Mutations in a nanobody against a Rhizobium DUF6894 protein

The surface covered by the starting nanobody comprised one face of a helix, part of a strand and an acidic loop on a DUF6894 domain-containing protein from an unclassified Rhizobium. All structures and binding effects described here were computed and would need experiments to confirm them.

Target sequence: MPIYFLHIRHSDSVDEDLEGASFDTLDEATSNAAGALRELVAQNLRAARQIDIYGIEITDPTGAVVASVSVEDAVLRELYQKDR

Starting nanobody: DVQLVESGGGLVNPGGSLRLSCAASGRTSSIPAMGWFRQAPGKEREFVVAISTRGRTNDAVSLEGRFTISRDNAKNTVYLQINSLRPEDTAVYYCASRPYYFGLRDFGEEDFNYWGQGTLVTVSS

Predicted complex (target, then binder):
């Protein structure tokens, strides 16, 4: 089962994922990353903290970037699509 | 939605043991972290132990050695083995989950998004 690393991108830094997690496919890892971004944004909103999360960069065990998910796509697109 | 259902609580004698279960449903393909908290009468809810997707565990220092967490990924279930029970272990035990993986983090209460209803463990004095 493939292992992927989900790094959180901030404005001036990257919060590196040192543990990694197993997903059946890259599509599943990408879907998880979108959900994680939505939850992280929601946590910051509830705490009235400034949001400095821009996306998640997904790498494989060699460090190669295999996908990325932006807050714009994960948060804003879902809000508009749920209107219908 | 993720639902967590705890079971296995009850009345036990001091020195006894219990195994609590927490079954998770309605989640994504994996659960990155799950854990146990407890709340004794008149006290704040406190962290007991958690386990990551890759099996790394983190437990409260004061409880080290008596509380063991394990997971069965095929059943989406975690277990808490409680040994050498004492009256001060009397509490409602809560299962908690963080259904989306977003890297290595401390296992604090704010890192868990879903909570069960709790299962009562009573240790007679």
């Amino acid at each position: 089962m493939p292992i992927y690393f989900l790094h959180i991108r901030h404005s001036d830094s990257v919060d590196e994922d040192l543990e990694g997690a197993s997903f059946d496919t890259l599509d599943e890892a990408t879907s998880n990353a979108a959900g994680a971004l939505r939850e992280l944004v929601a946590q910051n909103l509830r705490a009235a903290r400034q949001i400095d999360i821009y996306g998640i960069e997904i790498t494989d065990p060699t460090g190669a970037v295999v996908a990325s998910v932006s807050v714009e796509d994960a948060v804003l697109r879902e809000l508009y699509q749920k209107d219908r | 939605d993720v639902q967590l259902v705890e079971s296995g609580g009850g009345l036990v004698n001091p020195g006894g043991s219990l195994r609590l279960s927490c079954a998770a449903s309605g989640r994504t393909s994996s659960i990155p972290a799950m854990g146990w908290f407890r709340q004794a009468p008149g006290k704040e809810r406190e962290f007991v132990v958690a386990i990551s997707t890759r099996g790394r565990t983190n437990d409260a220092v004061s409880l080290e050695g008596r509380f063991t967490i394990s997971r069965d990924n095929a059943k989406n279930t975690v277990y808490l083995q409680i040994n050498s029970l004492r009256p001060e272990d009397t509490a409602v035990y809560y299962c908690a989950s963080r259904p989306y993986y977003f890297g290595l983090r401390d296992f604090g209460e704010e890192d868990f998004n879903y909570w069960g209803q709790g299962t009562l463990v009573t240790v007679s004095s």

Numbering ran sequentially along each chain, without an antibody scheme. Every mutation was in the binder, and each mutant was compared with the parent, the best design up to that point.

The first mutant combined p.Tyr101Trp and p.Phe102Leu in CDR3. Tyr101 had packed against target Leu6, Asp17, Gly20 and Ala21, with hydrogen bonds to Asp17, Gly20 and Asn32, while Phe102 had rested on target Ala36 and Leu40. The predicted verdict was neutral for binding, and the parent stayed. Tryptophan lost the Gly20 bond but added packing on target Glu19, and leucine covered the same helical patch, apparently supplying enough nonpolar surface.

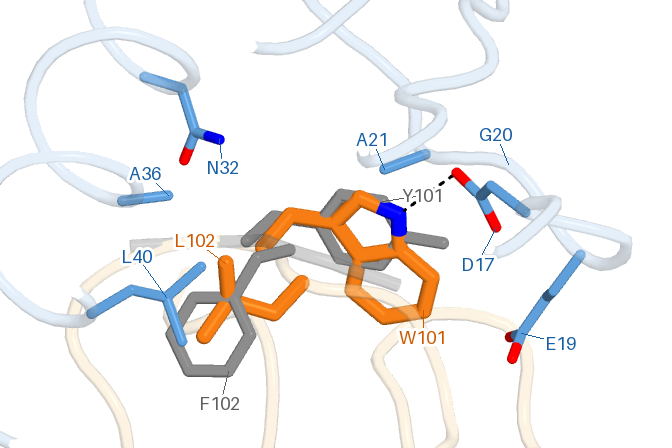
Mutations p.Tyr101Trp and p.Phe102Leu near target Asp17, Ala36 and Leu40, with old side chains gray, new ones orange and target residues blue. Throughout, dashed lines are the polar contacts of just the one model drawn; the text goes by what most predictions agree on, which may be fewer bonds.

The same loop and helix contacts were at stake in p.Tyr101Asp with p.Phe102Leu. Recognition of the target was predicted to continue essentially unaltered, so the parent was kept. Asp101 retained only packing on target Ala21 and its backbone bond to Asn32, and Leu102 reached only Ala36. The binder shifted, however, and new contacts from its Leu104 and Arg105 to target Glu19, Leu6 and Ile8 may have compensated.

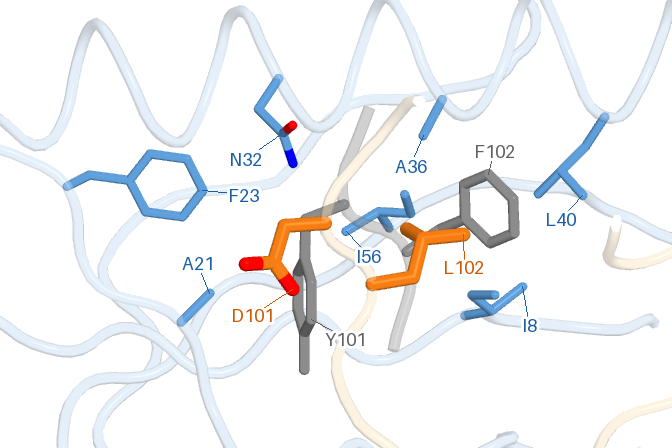
Mutations p.Tyr101Asp and p.Phe102Leu near target Ala21, Asn32 and Ala36.

Next came p.Ser30Thr in CDR1 and p.Arg54Glu in CDR2. Ser30 had grazed target Ser22 and Phe23, and Arg54 had lain against target Glu19. Placed in the parent, the pair left predicted binding about where it was and was not kept. Thr30 made no steady contact, Glu54 scarcely reached Glu19, and binder Ser52 lost its hydrogen bond there. Like charges may have repelled, but the contacts did not explain the lack of a penalty.

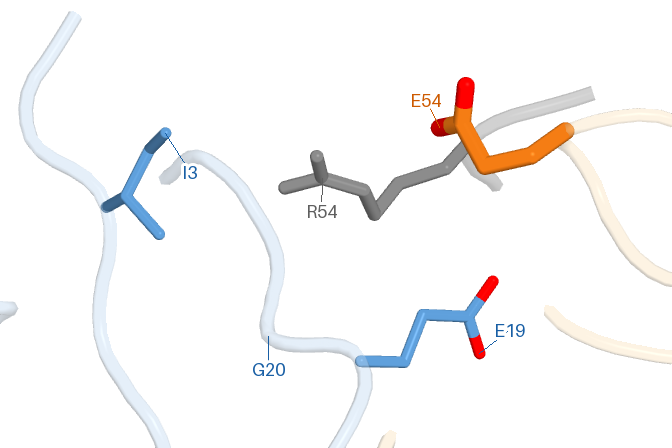
Mutation p.Arg54Glu beside target Glu19 and Gly20.

Mutations p.Ser29Phe and p.Leu104His replaced residues that had only brushed target Glu28 and Glu19, respectively. The predicted change in binding was an increase, and this mutant became the parent. Phe29 packed against target Phe23, Ser31 and Asn32, whereas His104 had no steady partner and binder Arg105 lost its salt bridge to target Asp15. Added aromatic packing was a plausible cause, though neither mutation was tested alone.

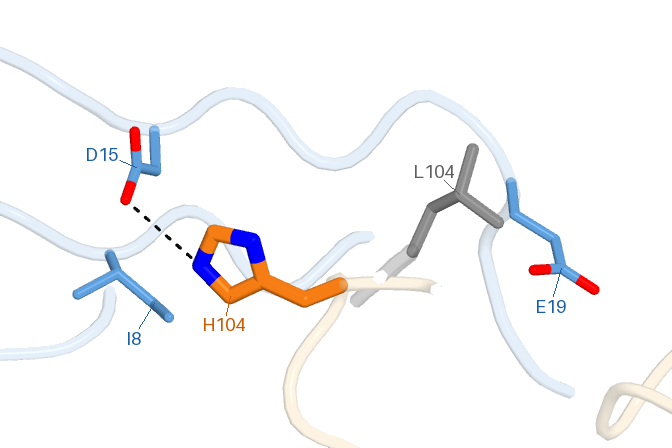
Mutation p.Leu104His near target Ile8, Asp15 and Glu19.

The mutant with p.Phe29Leu, p.Ser30Arg and p.Gly103Thr altered that new packing, Ser30's contact with target Phe23, and a glycine lying close to target Leu6 and Asp17. Predicted target binding was greatly diminished, and the parent stood. No reliable placement emerged. Threonine may have crowded the space glycine left open, although either CDR1 mutation could have contributed.

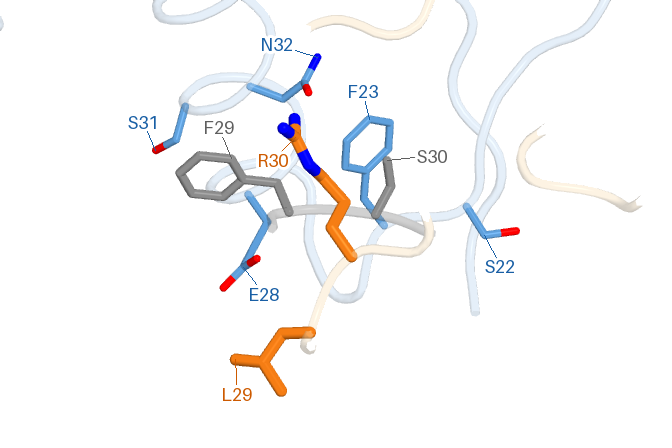
Mutations p.Phe29Leu and p.Ser30Arg, overlaid on the parent's pose, near target Phe23 and Asn32.

In p.Arg54Tyr with p.Tyr100Ala and p.Phe102Pro, Arg54 had hydrogen-bonded to target Glu19, Tyr100 had covered target Asn32, Gly35, Ala36 and Glu39, and Phe102 had met Ala36 and Leu40. The mutant was classed as sharply lowering predicted affinity and was dropped. Its pose was uncertain; removing both rings from the helix probably sacrificed much nonpolar packing.

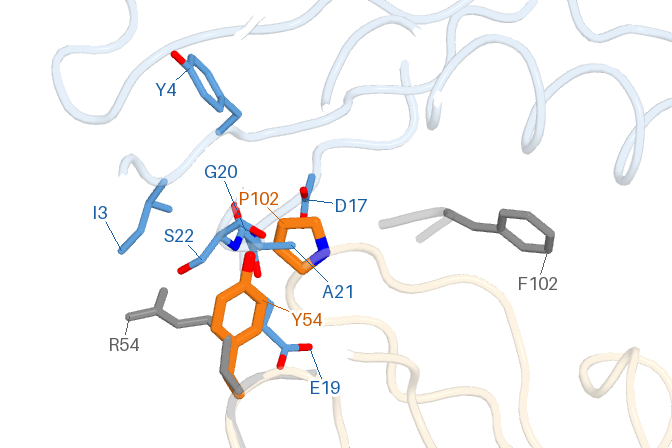
Mutations p.Arg54Tyr and p.Phe102Pro, overlaid on the parent's pose, with target Asp17, Glu19 and Gly20.

Mutations p.Tyr101Arg and p.Phe102Trp replaced the rings facing target Leu6, the acidic loop and Leu40. The computed verdict was strongly destabilizing for binding, leaving the parent in place. The binder found no dependable pose. Arginine might have suited target Asp17 but not the nonpolar surface nearby, and tryptophan may have been too large.

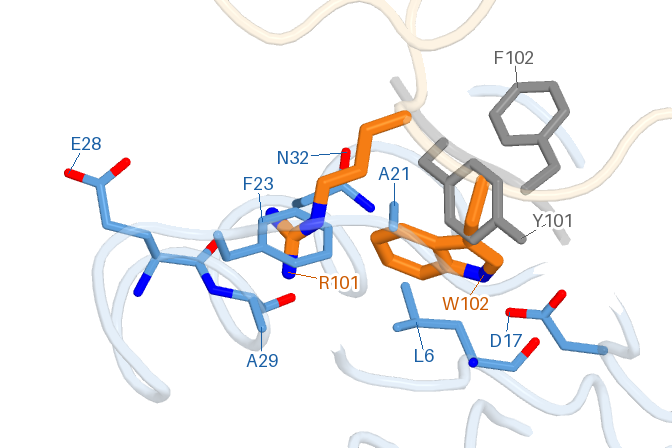
Mutations p.Tyr101Arg and p.Phe102Trp, overlaid on the parent's pose, near target Leu6, Asp17 and Phe23.

Pairing p.Tyr100Asn with p.Tyr101Arg removed the tyrosines on the target helix and loop, both of which had contacted Asn32. With these mutations, recognition was expected to deteriorate severely, and they were discarded. Again no trustworthy complex was modelled. Arg101 was common to both failures, which made it suspect without isolating its effect.

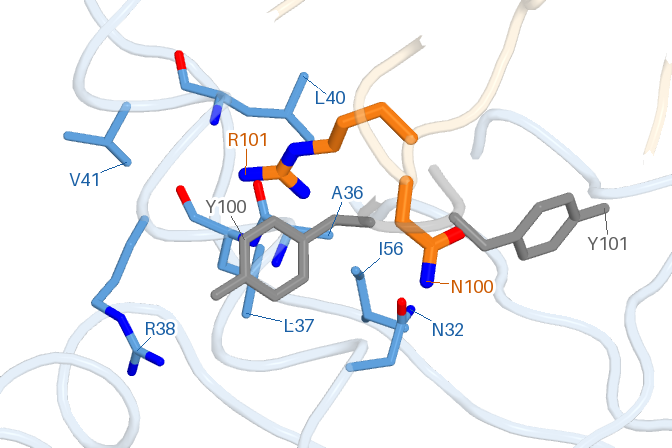
Mutations p.Tyr100Asn and p.Tyr101Arg, overlaid on the parent's pose, near target Asn32, Ala36 and Leu40.

Mutations p.Phe29Lys and p.Arg105Lys changed the ring on target Phe23, Ser31 and Asn32 and an arginine by then without a steady partner. They left predicted binding roughly where it was, and the parent was retained. Lys29 formed a salt bridge with target Asp24, while Lys105 stayed free. The charge pair perhaps offset the lost packing, suggesting that position 29 did not require a ring.

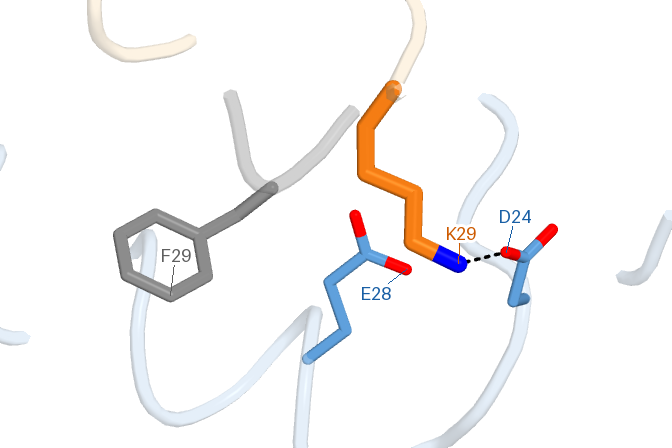
Mutation p.Phe29Lys near target Asp24 and Glu28, with the old binder overlaid on the new pose.

The combination of p.Ser52Tyr, p.Tyr101Ile and p.Phe102Ile affected a hydrogen bond to target Glu19 and the rings against Ala21 and Leu40. The predicted change in binding was a decrease, and the mutant was set aside. Its placement was unreliable. Branched isoleucines may have fitted poorly, or tyrosine may have overfilled the serine's site.

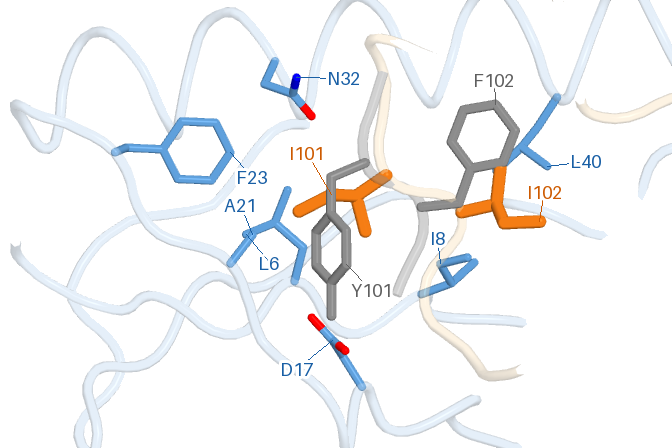
Mutations p.Tyr101Ile and p.Phe102Ile near target Leu6, Asp17 and Leu40.

With p.Tyr101Phe and p.Arg105Pro, the residues replaced were the tyrosine bonded to target Asp17 and Gly20 and the unpartnered arginine. Modelled target binding was much diminished, so the parent remained. No convincing pose resulted. Phenylalanine lacked the hydroxyl, but aspartate had been tolerated without those bonds, so distortion of CDR3 by proline was at least as plausible.

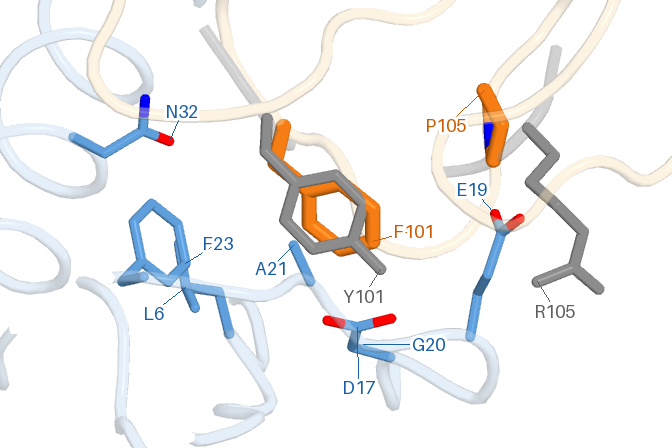
Mutations p.Tyr101Phe and p.Arg105Pro with target Asp17, Gly20 and Ala21.

Another mutant carried p.Tyr100Glu, p.Gly103Arg and p.Glu110Pro. Tyr100 had covered the target helix, Gly103 had skimmed target Leu6 and Asp17, and Glu110 had packed on target Gln43 and formed a salt bridge with Arg49. It was classed as greatly lowering predicted affinity and was rejected. The pose was unresolved; an acid near target Glu39, crowding at 103 and the missing salt bridge were all possible causes.

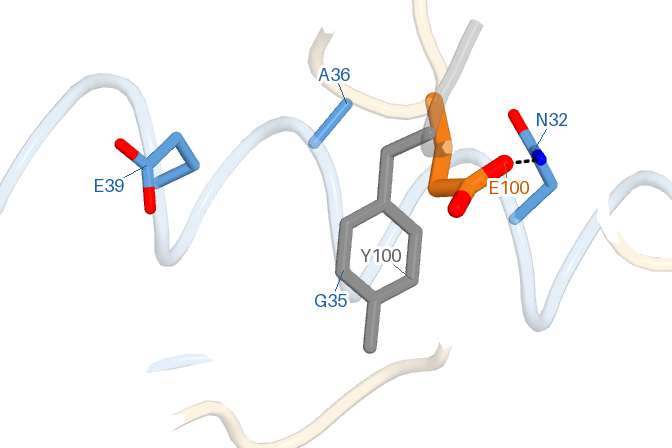
Mutation p.Tyr100Glu against target Asn32, Gly35, Ala36 and Glu39.

Mutations p.Ser52Ile and p.Pro99Tyr replaced the serine bonded to target Glu19 and a proline at the edge of target Asn32. The predicted verdict was destabilizing for binding, and neither was kept. Ile52 only grazed Glu19, and Tyr99 found no steady contact. Losing the hydroxyl could have mattered, but that bond had been lost earlier without penalty, so altered CDR3 shape may have contributed.

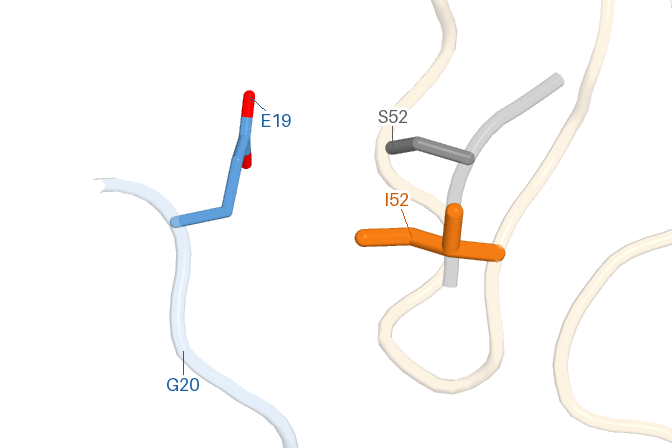
Mutation p.Ser52Ile beside target Glu19 and Gly20.

Mutations p.Ile31Val and p.Pro32Val in CDR1, with p.Arg98Asn in CDR3, changed residues that had no steady target contact. Recognition was predicted to improve greatly, and all were carried into the new parent. Val31 lightly touched target Ser22 and Phe23, while the others remained unengaged. The contacts did not explain the gain, which may have come from better support of the binding loops.

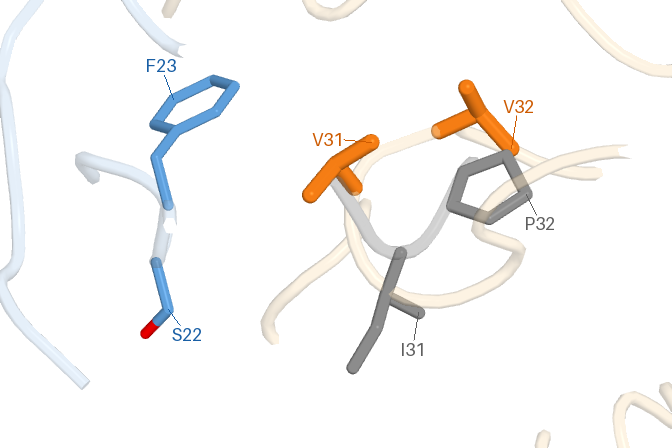
Mutations p.Ile31Val and p.Pro32Val near target Ser22 and Phe23.

Next, p.Arg54Leu, p.Tyr100His and p.Arg105His replaced residues bonded to target Glu19, packed on the helix and just reaching Leu40, respectively. In the parent they shifted predicted binding very unfavorably and were dropped. No reliable complex formed in the model. The smaller, more polar histidine may have covered target Gly35 and Ala36 poorly, though its effect was not separated.

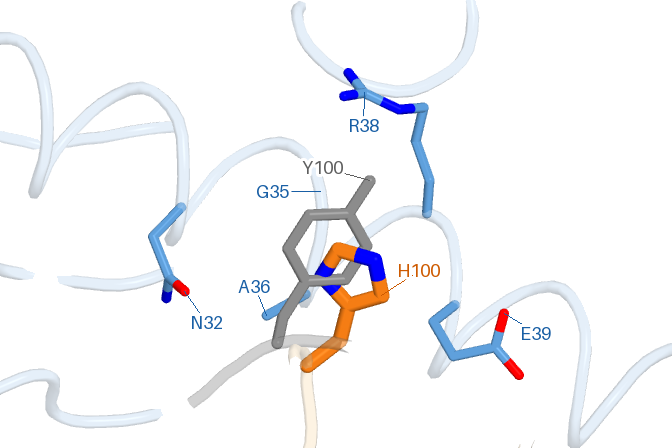
Mutation p.Tyr100His, overlaid on the parent's pose, against target Asn32, Gly35 and Ala36.

In p.Gly55Ile with p.Phe102Met and p.Glu110Met, Gly55 had bordered target Glu19, Phe102 had packed on Ala36, Glu39 and Leu40, and Glu110 had held Gln43 and Arg49. The computed change in binding was a large decrease, and the parent stayed. The pose was uncertain. Since leucine had been tolerated at 102, the lost charge at 110 or added bulk at 55 seemed likelier causes.

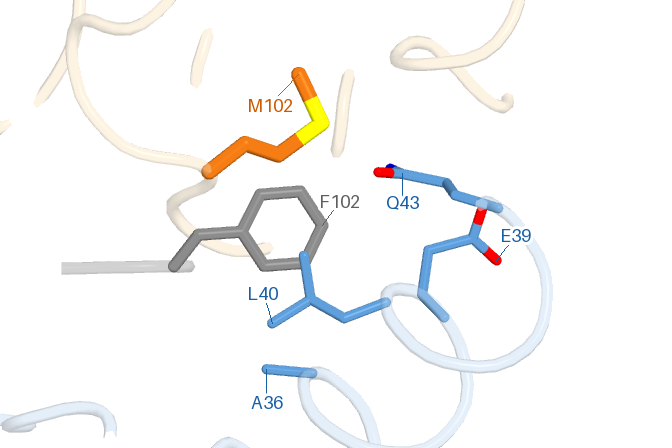
Mutation p.Phe102Met, overlaid on the parent's pose, near target Ala36, Glu39 and Leu40.

Mutations p.Gly108Arg and p.Glu109Asn altered CDR3 residues without lasting target contacts. Predicted target binding was enhanced, and the mutant became the parent. Neither new residue engaged the target, although binder Thr53 gained packing on target Ala21. The effect was presumably indirect, perhaps through loop shape or a more positive charge near an acidic target.

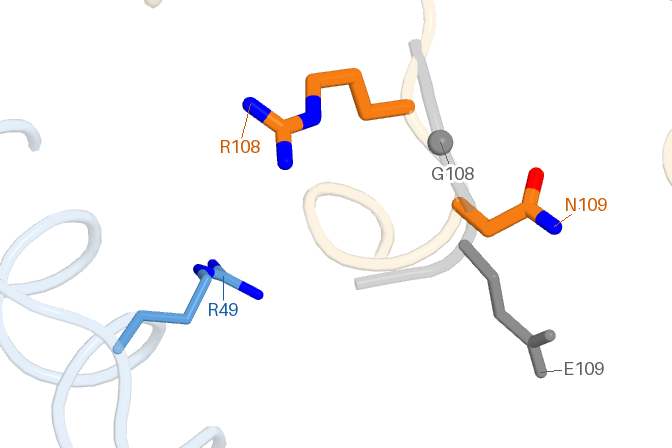
Mutations p.Gly108Arg and p.Glu109Asn with target Arg49.

Mutations p.Arg54Gly and p.Glu110Gly removed the side chains that had engaged target Glu19 and the Gln43 and Arg49 pair. The mutant was classed as strongly lowering predicted affinity and was not kept. Gly54 preserved a backbone bond to Glu19, but Gly110 lost all steady contact. Because an earlier parent had tolerated glutamate at 54, the loss at 110 was the likelier cause, though both glycines could have loosened their loops.

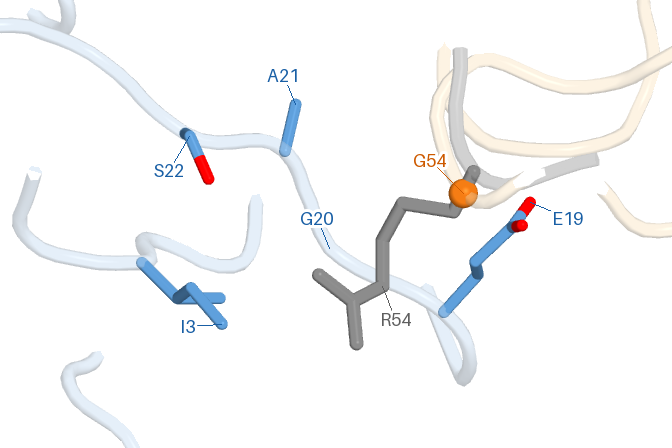
Mutation p.Arg54Gly beside target Glu19, Gly20 and Ala21.

The best design carried p.Ser29Phe, p.Ile31Val, p.Pro32Val, p.Arg98Asn, p.Leu104His, p.Gly108Arg and p.Glu109Asn. It was predicted to bind far better than the start, with a confidently modelled interface.

Final nanobody: DVQLVESGGGLVNPGGSLRLSCAASGRTFSVVAMGWFRQAPGKEREFVVAISTRGRTNDAVSLEGRFTISRDNAKNTVYLQINSLRPEDTAVYYCASNPYYFGHRDFRNEDFNYWGQGTLVTVSS

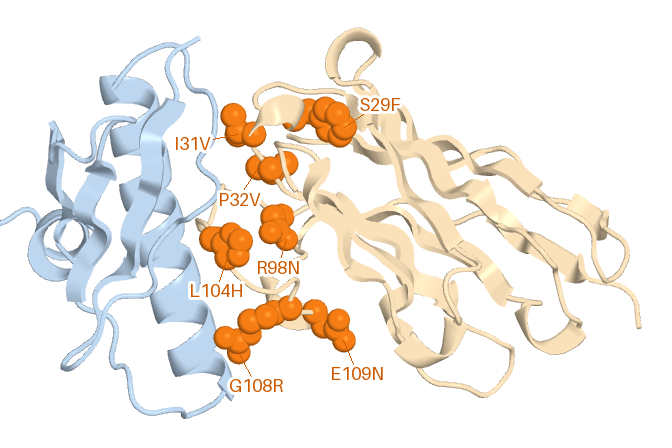
The final complex, with the target pale blue, the binder pale orange and side chains differing from the start as orange spheres.

The predictions favored a binder with Tyr100 lying over target Gly35 and Ala36, and a nonpolar residue at 102, phenylalanine or leucine, against Ala36 and Leu40. At 101, tyrosine or tryptophan combined packing with a bond to target Asp17, although aspartate was tolerated in a shifted pose. Polar contacts flanked this core: binder Ser52, Arg54 and Arg56 met target Glu19, and binder Glu110 met Gln43 and Arg49. The computed gains came from mutations around these residues, several without direct contacts. The predictions argued against arginine at 101, new prolines in CDR3, larger residues at Gly103, and replacing Ser52, Tyr100 or Glu110, though each warning rested on combined mutations.